# Fitting a minibinder to a DUF4873 protein

A tryptophan sits beside a phenylalanine in a loop of our target, a DUF4873 domain-containing protein from Mycobacteriales. Arginine-bearing strands and acidic loop residues complete the site.

Target sequence: MSTPADDAHFHDDPHEESDYIGPATIIVRGTEIEVDVELRGYREPIDGIFRWIGRAQPNAELAEIVGDLQRMPAVIRTPHSSREGHVGDVDFWGRYRVIGKSTPPFKVATELADVEAAE

The starting binder, a helical protein of 70 residues: SSYKRYLSLKKKAIAIGEAMKEKFSGLSPEEILKKARKQLRSEIEFEQGIPEKQKKELFKILEEVVKANN

This is the structural model for those sequences.
């Protein structure tokens, strides 16, 4: 069964700008919701703080809890790790914005293999 | 690269405009454009680091797509 993401063009080139694409669990208001996410990290040059932003693919259970809220505290868990952040700001396609600071819930280019590939 | 991100956003601006025209075919072009602009801003934020000149071009493209055939 096709999903809106399959018929929507938002998945056309995620690998170059995204650090993680795959399943995650978003824990919000004590409810664990499994949803696919696309996450991207960015280190702010001025203050050196690593930030991460992402999109949770459309999910009815997530929409039921978060609704139209701009920011709701959440835990974003991937196979790599779990990190605190916020979820909200649903877009037209039903994707929720995910944000966080400092350590992200995914592997960053600090592994030797990642550093070697970046050279 | 910055140019590669711009090209990706250009494709998204066109796709956003066309998808919203189809889904919201009962709304005026201006109402559709308001929704489309909000979505494009979200895409630009996600990409980060897009120069102002390129942002203006992206919104112009979106407007042209939404207003085509009107």
């Amino acid at each position: 069964m096709s999903t809106p993401a399959d018929d929507a063009h938002f998945h056309d080139d995620p690998h170059e700008e995204s650090d993680y694409i795959g399943p995650a669990t978003i824990i919000v208001r004590g409810t664990e919701i499994e949803v696919d996410v696309e996450l991207r990290g960015y280190r702010e040059p001025i203050d050196g703080i690593f930030r991460w932003i992402g999109r949770a693919q459309p999910n009815a259970e997530l929409a039921e809890i978060v609704g139209d809220l701009q920011r709701m505290p959440a835990v974003i868990r991937t196979p790599h790790s779990s990190r605190e952040g916020h979820v909200g700001d649903v877009d037209f396609w039903g994707r929720y914005r995910v944000i966080g600071k400092s350590t992200p819930p995914f592997k960053v280019a600090t592994e030797l293999a990642d550093v070697e590939a970046a050279e | 690269s910055s140019y590669k991100r711009y090209l990706s956003l250009k494709k998204k601006a066109i796709a956003i405009g066309e998808a919203m025209k189809e889904k919201f075919s009962g709304l005026s072009p201006e109402e559709i454009l308001k929704k489309a602009r909000k979505q494009l801003r979200s895409e630009i934020e996600f990409e980060q680091g897009i120069p102002e000149k390129q942002k203006k071009e992206l919104f112009k493209i979106l407007e042209e797509v939404v207003k085509a055939n009107n």

All structures and binding effects here are computed and would need confirming by experiment. Edits are always to the binder, and each mutant is built on and compared with the best design so far, the template.

## 1. E45V and E47K

With E45V and E47K, the binder's predicted hold loosens sharply, and no reliable pose emerges. Valine cannot keep binder Glu45's salt bridge to target Arg97, while lysine brings positive charge near target Arg40. Either could be responsible.

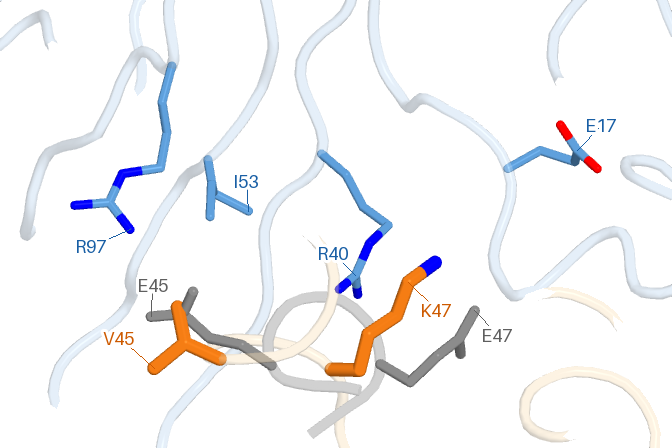
E45V and E47K, old side chains gray and new orange, with target Glu17, Arg40, Ile53 and Arg97 in blue. Throughout, dashed lines are the polar contacts of just the one model drawn; the text counts only contacts that most of the models share.

## 2. E43Q and E47F

As a result of E43Q and E47F, computed affinity falls steeply, leaving the binder's placement uncertain. Binder Glu43, on helix 2, pairs with target Arg55 and Arg95. Neutral glutamine cannot form salt bridges, though the bulky phenylalanine may also contribute.

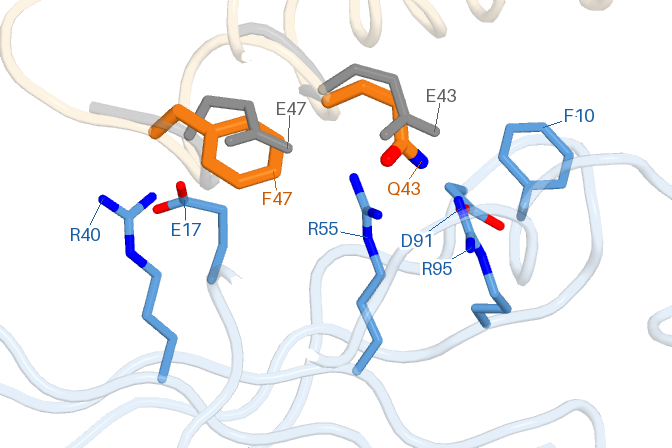
E43Q and E47F, overlaid on the template's pose, with target Arg40, Arg55 and Arg95.

## 3. K4R and K11M

For K4R and K11M, the predicted consequence is that binding holds, and the template stays. On helix 1, binder residue 4 remains positive and trades target Glu16 for Asp13, plausibly an even exchange. Binder residue 11 has no lasting contact in either form.

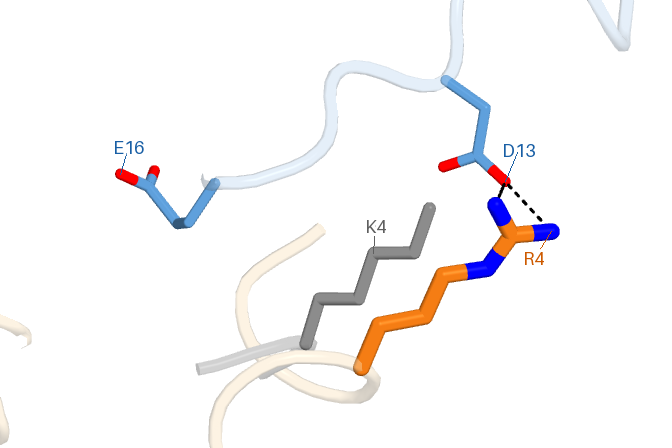
K4R with target Asp13 and Glu16.

## 4. A19R and E47D

Against the target, the A19R, E47D form is predicted to perform worse than the template. The new arginine meets target Phe10 and Trp93, and the aspartate pairs with target Arg40. However, the binder moves, and its Gln39 loses a hydrogen bond to target Phe92's backbone. Losses elsewhere may outweigh local gains.

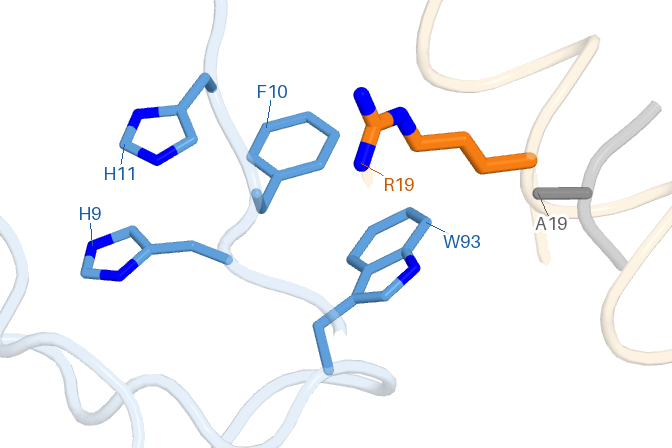
A19R with target Phe10 and Trp93.

## 5. E43Q and Q48E

With E43Q and Q48E, the modelled hold weakens greatly, and no dependable pose remains. Binder Gln48 only grazes target Arg40 and Tyr42, so suspicion again falls on removing the charge that faces target Arg55 and Arg95.

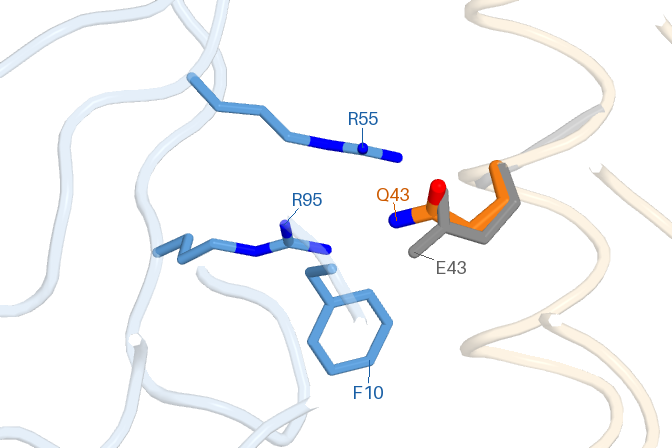
E43Q, overlaid on the template's pose, with target Arg55 and Arg95.

## 6. A15I and K53N

As a result of A15I and K53N, predicted affinity increases, and this mutant becomes the template. Isoleucine reaches from helix 1 to brush target Trp93, where alanine made no steady contact. Binder residue 53, on helix 3, stays outside the interface. Added nonpolar surface may help, but so light a touch explains little.

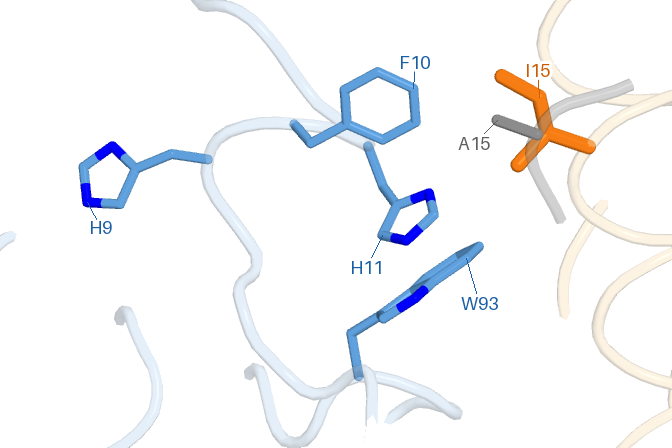
A15I with target Phe10 and Trp93.

## 7. K12H and M20E

For K12H and M20E, the computed result is much poorer binding. Helix 1 loses Lys12's salt bridge to target Asp12 and Met20's packing against target Phe92, and the binder shifts. Mostly neutral histidine probably suits an acid less well, and glutamate is a poor cover for an aromatic ring.

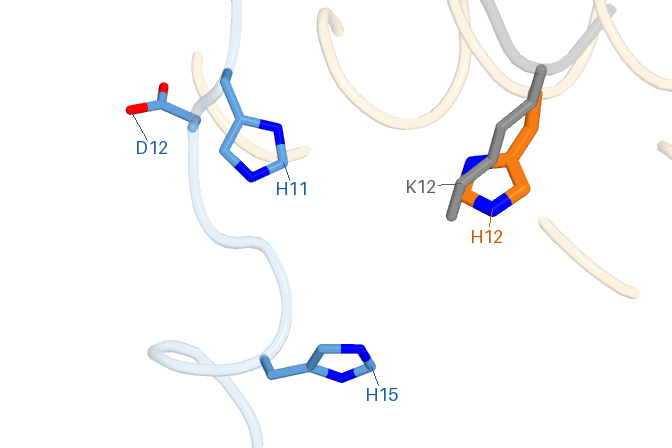
K12H with target His11, Asp12 and His15.

## 8. R5M and K23S

The R5M, K23S form is predicted to perform far worse than the template. Binder Arg5's salt bridge to target Glu17 gives way to a glancing contact, and the pose changes. Serine still meets target Phe92, as lysine did, so the lost charge pair seems the likelier cause.

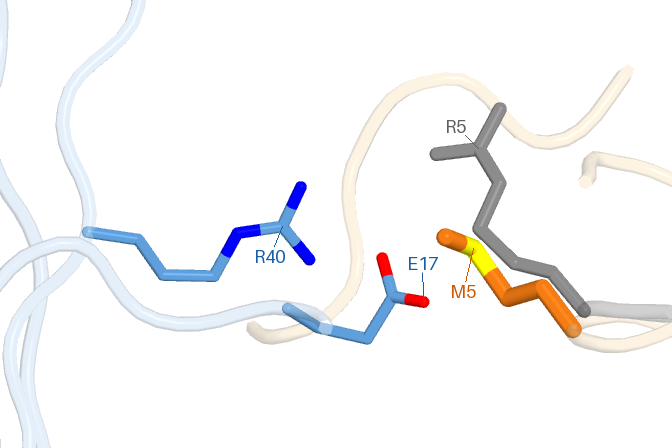
R5M with target Glu17 and Arg40.

## 9. F24Q and F46H

With F24Q and F46H, the expected hold loosens drastically, leaving no trustworthy pose. In the template, binder Phe24 rests on target Phe92, and binder Phe46 lies across target Glu38, Arg40, Ile53, Gly54 and Arg55. More polar replacements presumably suit these surfaces poorly.

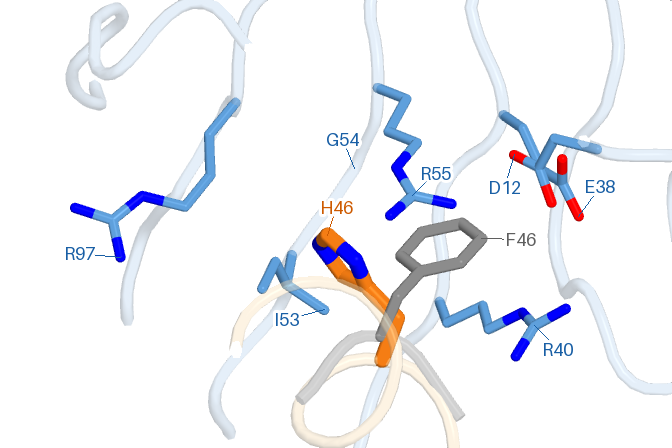
F46H, overlaid on the template's pose, with target Glu38, Arg40, Ile53, Gly54 and Arg55.

## 10. F24Y and Q48G

Following F24Y and Q48G, computed affinity increases, and both loop edits enter the template. Tyrosine keeps the aromatic contact with target Phe92, while glycine gives up glutamine's packing against target Tyr42. The binder repositions, but the contacts do not explain the gain.

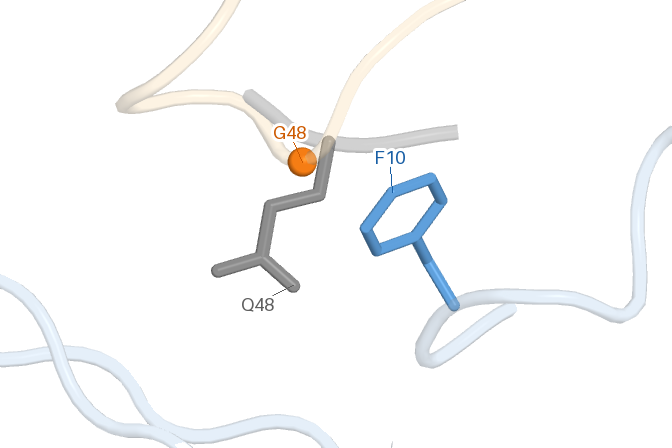
Q48G with target Phe10, the previous binder overlaid on the new pose.

## 11. F46L and P51E

For F46L and P51E, the prediction is that binding worsens. Leucine retains the backbone hydrogen bond to target Arg40 but no longer packs against it or target Glu38, suggesting that the ring's breadth matters. The binder shifts, and its Glu47 loses a salt bridge to target Arg40. Binder loop residue 51 makes no steady contact either way.

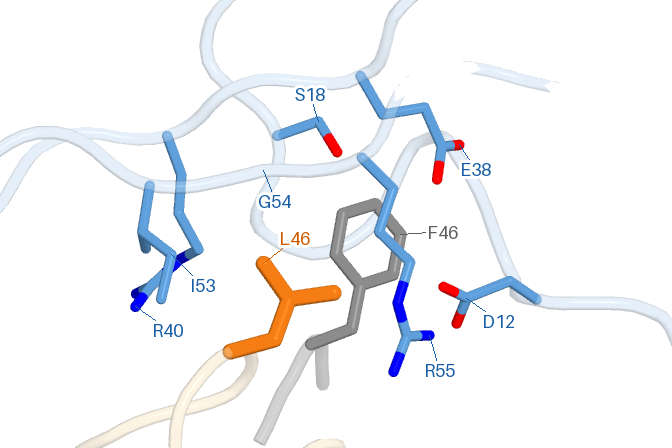
F46L with target Glu38, Arg40, Ile53, Gly54 and Arg55.

## 12. S1R and A19I

Against the target, the S1R, A19I form is expected to fare much worse than the template. The binder's first residue loses its backbone hydrogen bond to target Glu16. Isoleucine touches target Phe92, as alanine did, but its bulk may drive the accompanying change of pose.

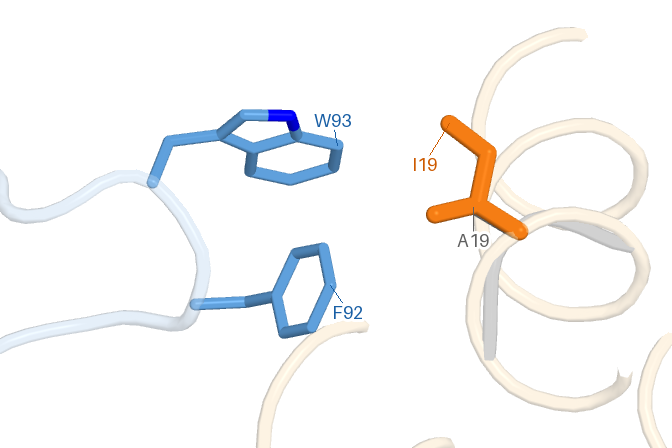
A19I with target Phe92 and Trp93, the previous binder overlaid on the new pose.

## 13. A19L and E43Y

With A19L and E43Y, the predicted hold slackens severely, and the binder cannot be placed reliably. Tyrosine removes the charge that paired with target Arg55 and Arg95, while leucine may crowd target Phe92, where alanine fitted.

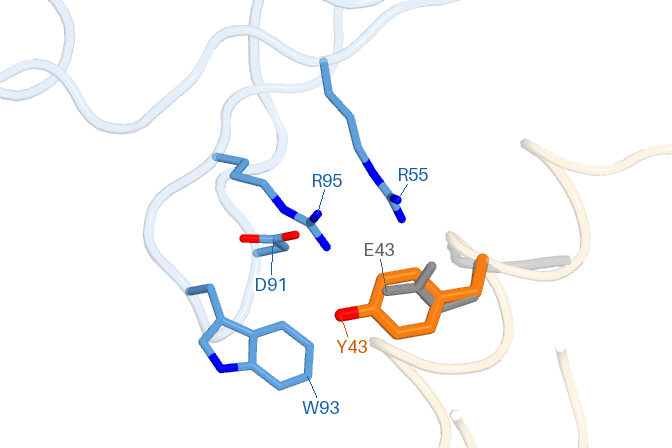
E43Y, overlaid on the template's pose, with target Arg55, Trp93 and Arg95.

## 14. S2T and Q39K

As a result of S2T and Q39K, modelled affinity drops steeply, with no convincing pose. Binder Ser2 has no regular partner, whereas binder Gln39 hydrogen-bonds to target Asp91 and Phe92's backbone. Lysine probably cannot reproduce that fit and may be repelled by nearby target arginines.

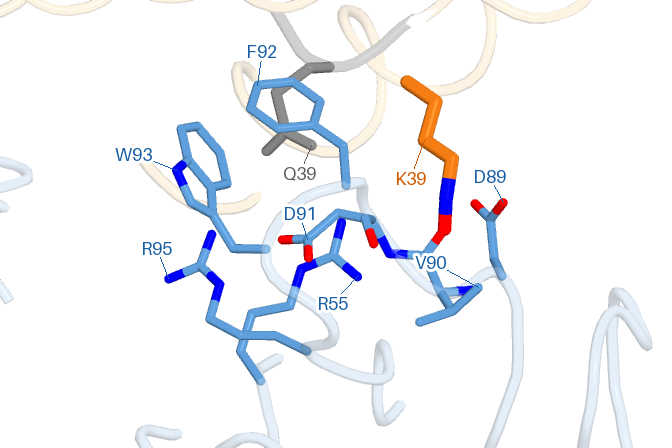
Q39K with target Asp91, Phe92, Trp93 and Arg95.

## 15. K23H and E47A

For K23H and E47A, the computed consequence is improved binding, and the template takes both. Histidine, like lysine, lies against target Phe92, while alanine surrenders a salt bridge to target Arg40. As the binder resettles, its Arg5 pairs with target Glu17 and its Glu45 gains a backbone hydrogen bond to target Arg40, which may more than compensate.

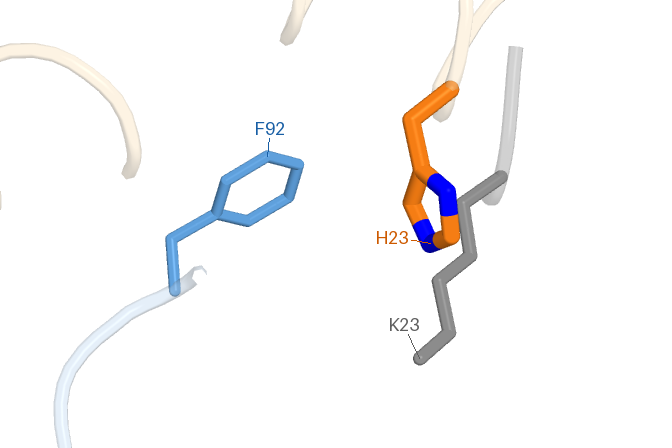
K23H with target Phe92.

## 16. M20K and E43D

The M20K, E43D form is predicted to bind less well than the template. Lysine loses methionine's contact with target Phe92. Aspartate still pairs with target Arg55 and Arg95, but binder Ile16 and Gln39 come off target Trp93. Lost nonpolar packing or the acid's shorter reach could explain the decline.

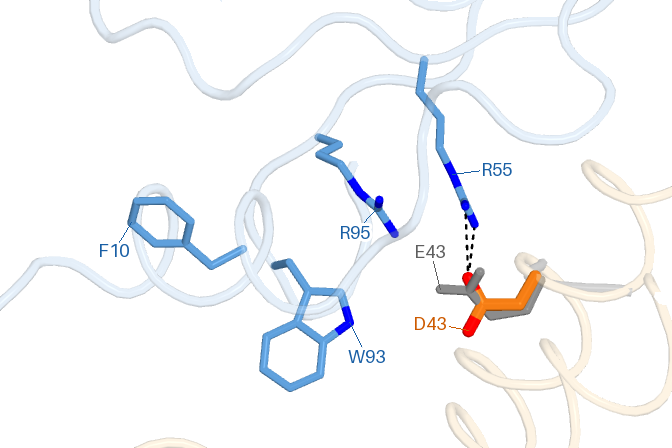
E43D with target Arg55, Trp93 and Arg95.

## 17. I15E and G48Q

With I15E and G48Q, the modelled hold is essentially unchanged, and the template stays. Glutamate abandons isoleucine's packing against target Phe10 and Trp93, while glutamine regains target Tyr42. The effects may cancel.

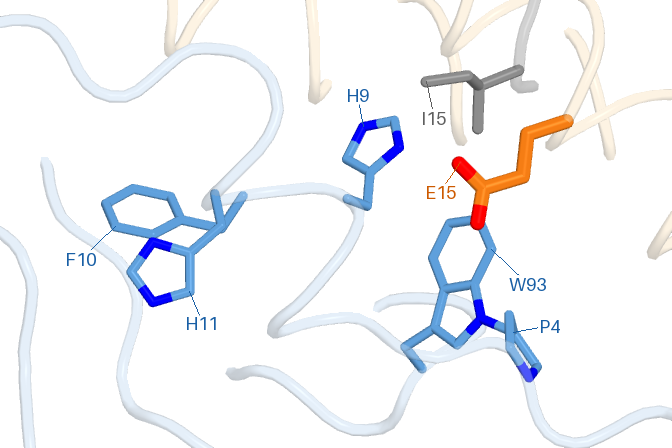
I15E with target Phe10 and Trp93.

## 18. I15V and Q39F

As a result of I15V and Q39F, predicted affinity decreases greatly. Valine loses target Phe10 and only skims Trp93. Phenylalanine still touches target Asp91 and Phe92 but lacks glutamine's hydrogen bonds. These may help position the binder, which now shifts, its His23 and Tyr24 leaving target Phe92.

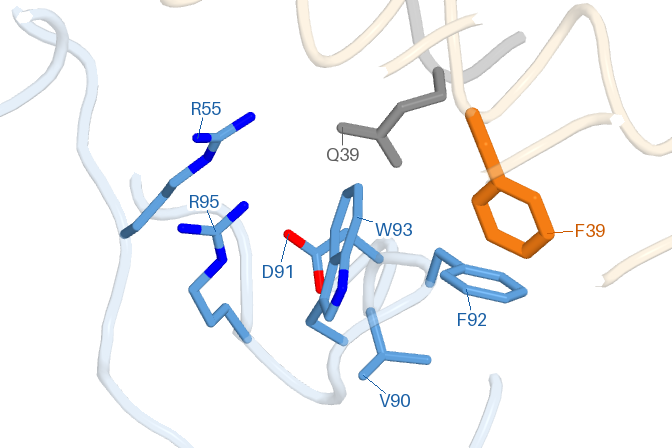
Q39F with target Asp91, Phe92 and Trp93.

## What the target wants

The best design is mutant 15, carrying A15I, K23H, F24Y, E47A, Q48G and K53N. It is predicted to bind far better than the start.

Final sequence: SSYKRYLSLKKKAIIIGEAMKEHYSGLSPEEILKKARKQLRSEIEFAGGIPENQKKELFKILEEVVKANN

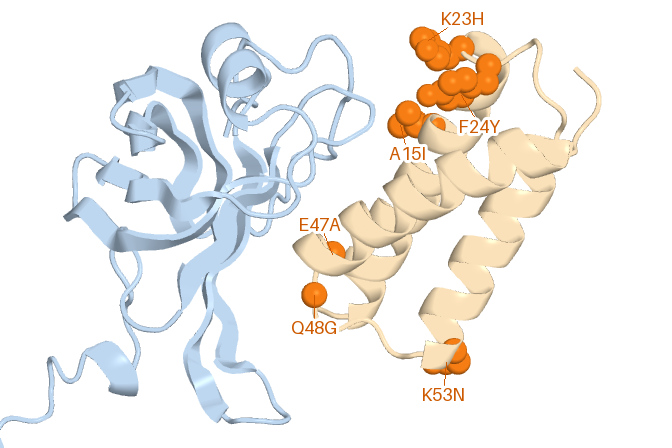
The final complex, target pale blue and binder pale orange, with side chains changed from the start as orange spheres.

Because edits come in pairs, individual roles are inferred. On binder helix 2, the predictions favor Gln39 for hydrogen bonds to the target's Asp91 loop, Glu43 against target Arg55 and Arg95, Glu45 against target Arg97, and the broad ring of Phe46 over target Ile53 and Gly54.

Along helix 1 and the following loop, they favor positive Arg5 and Lys12 facing target Glu17 and Asp12, with nonpolar Met20 and the rings of His23 and Tyr24 around target Phe92. Binder Ile15 and Ile16 cover target Trp93, although Ile15 appears replaceable, and binder positions 47 and 48 can be small.

The predictions disfavor mutants that neutralize binder Glu43, replace Gln39 or Phe46, put a charge at position 20, or enlarge Ala19.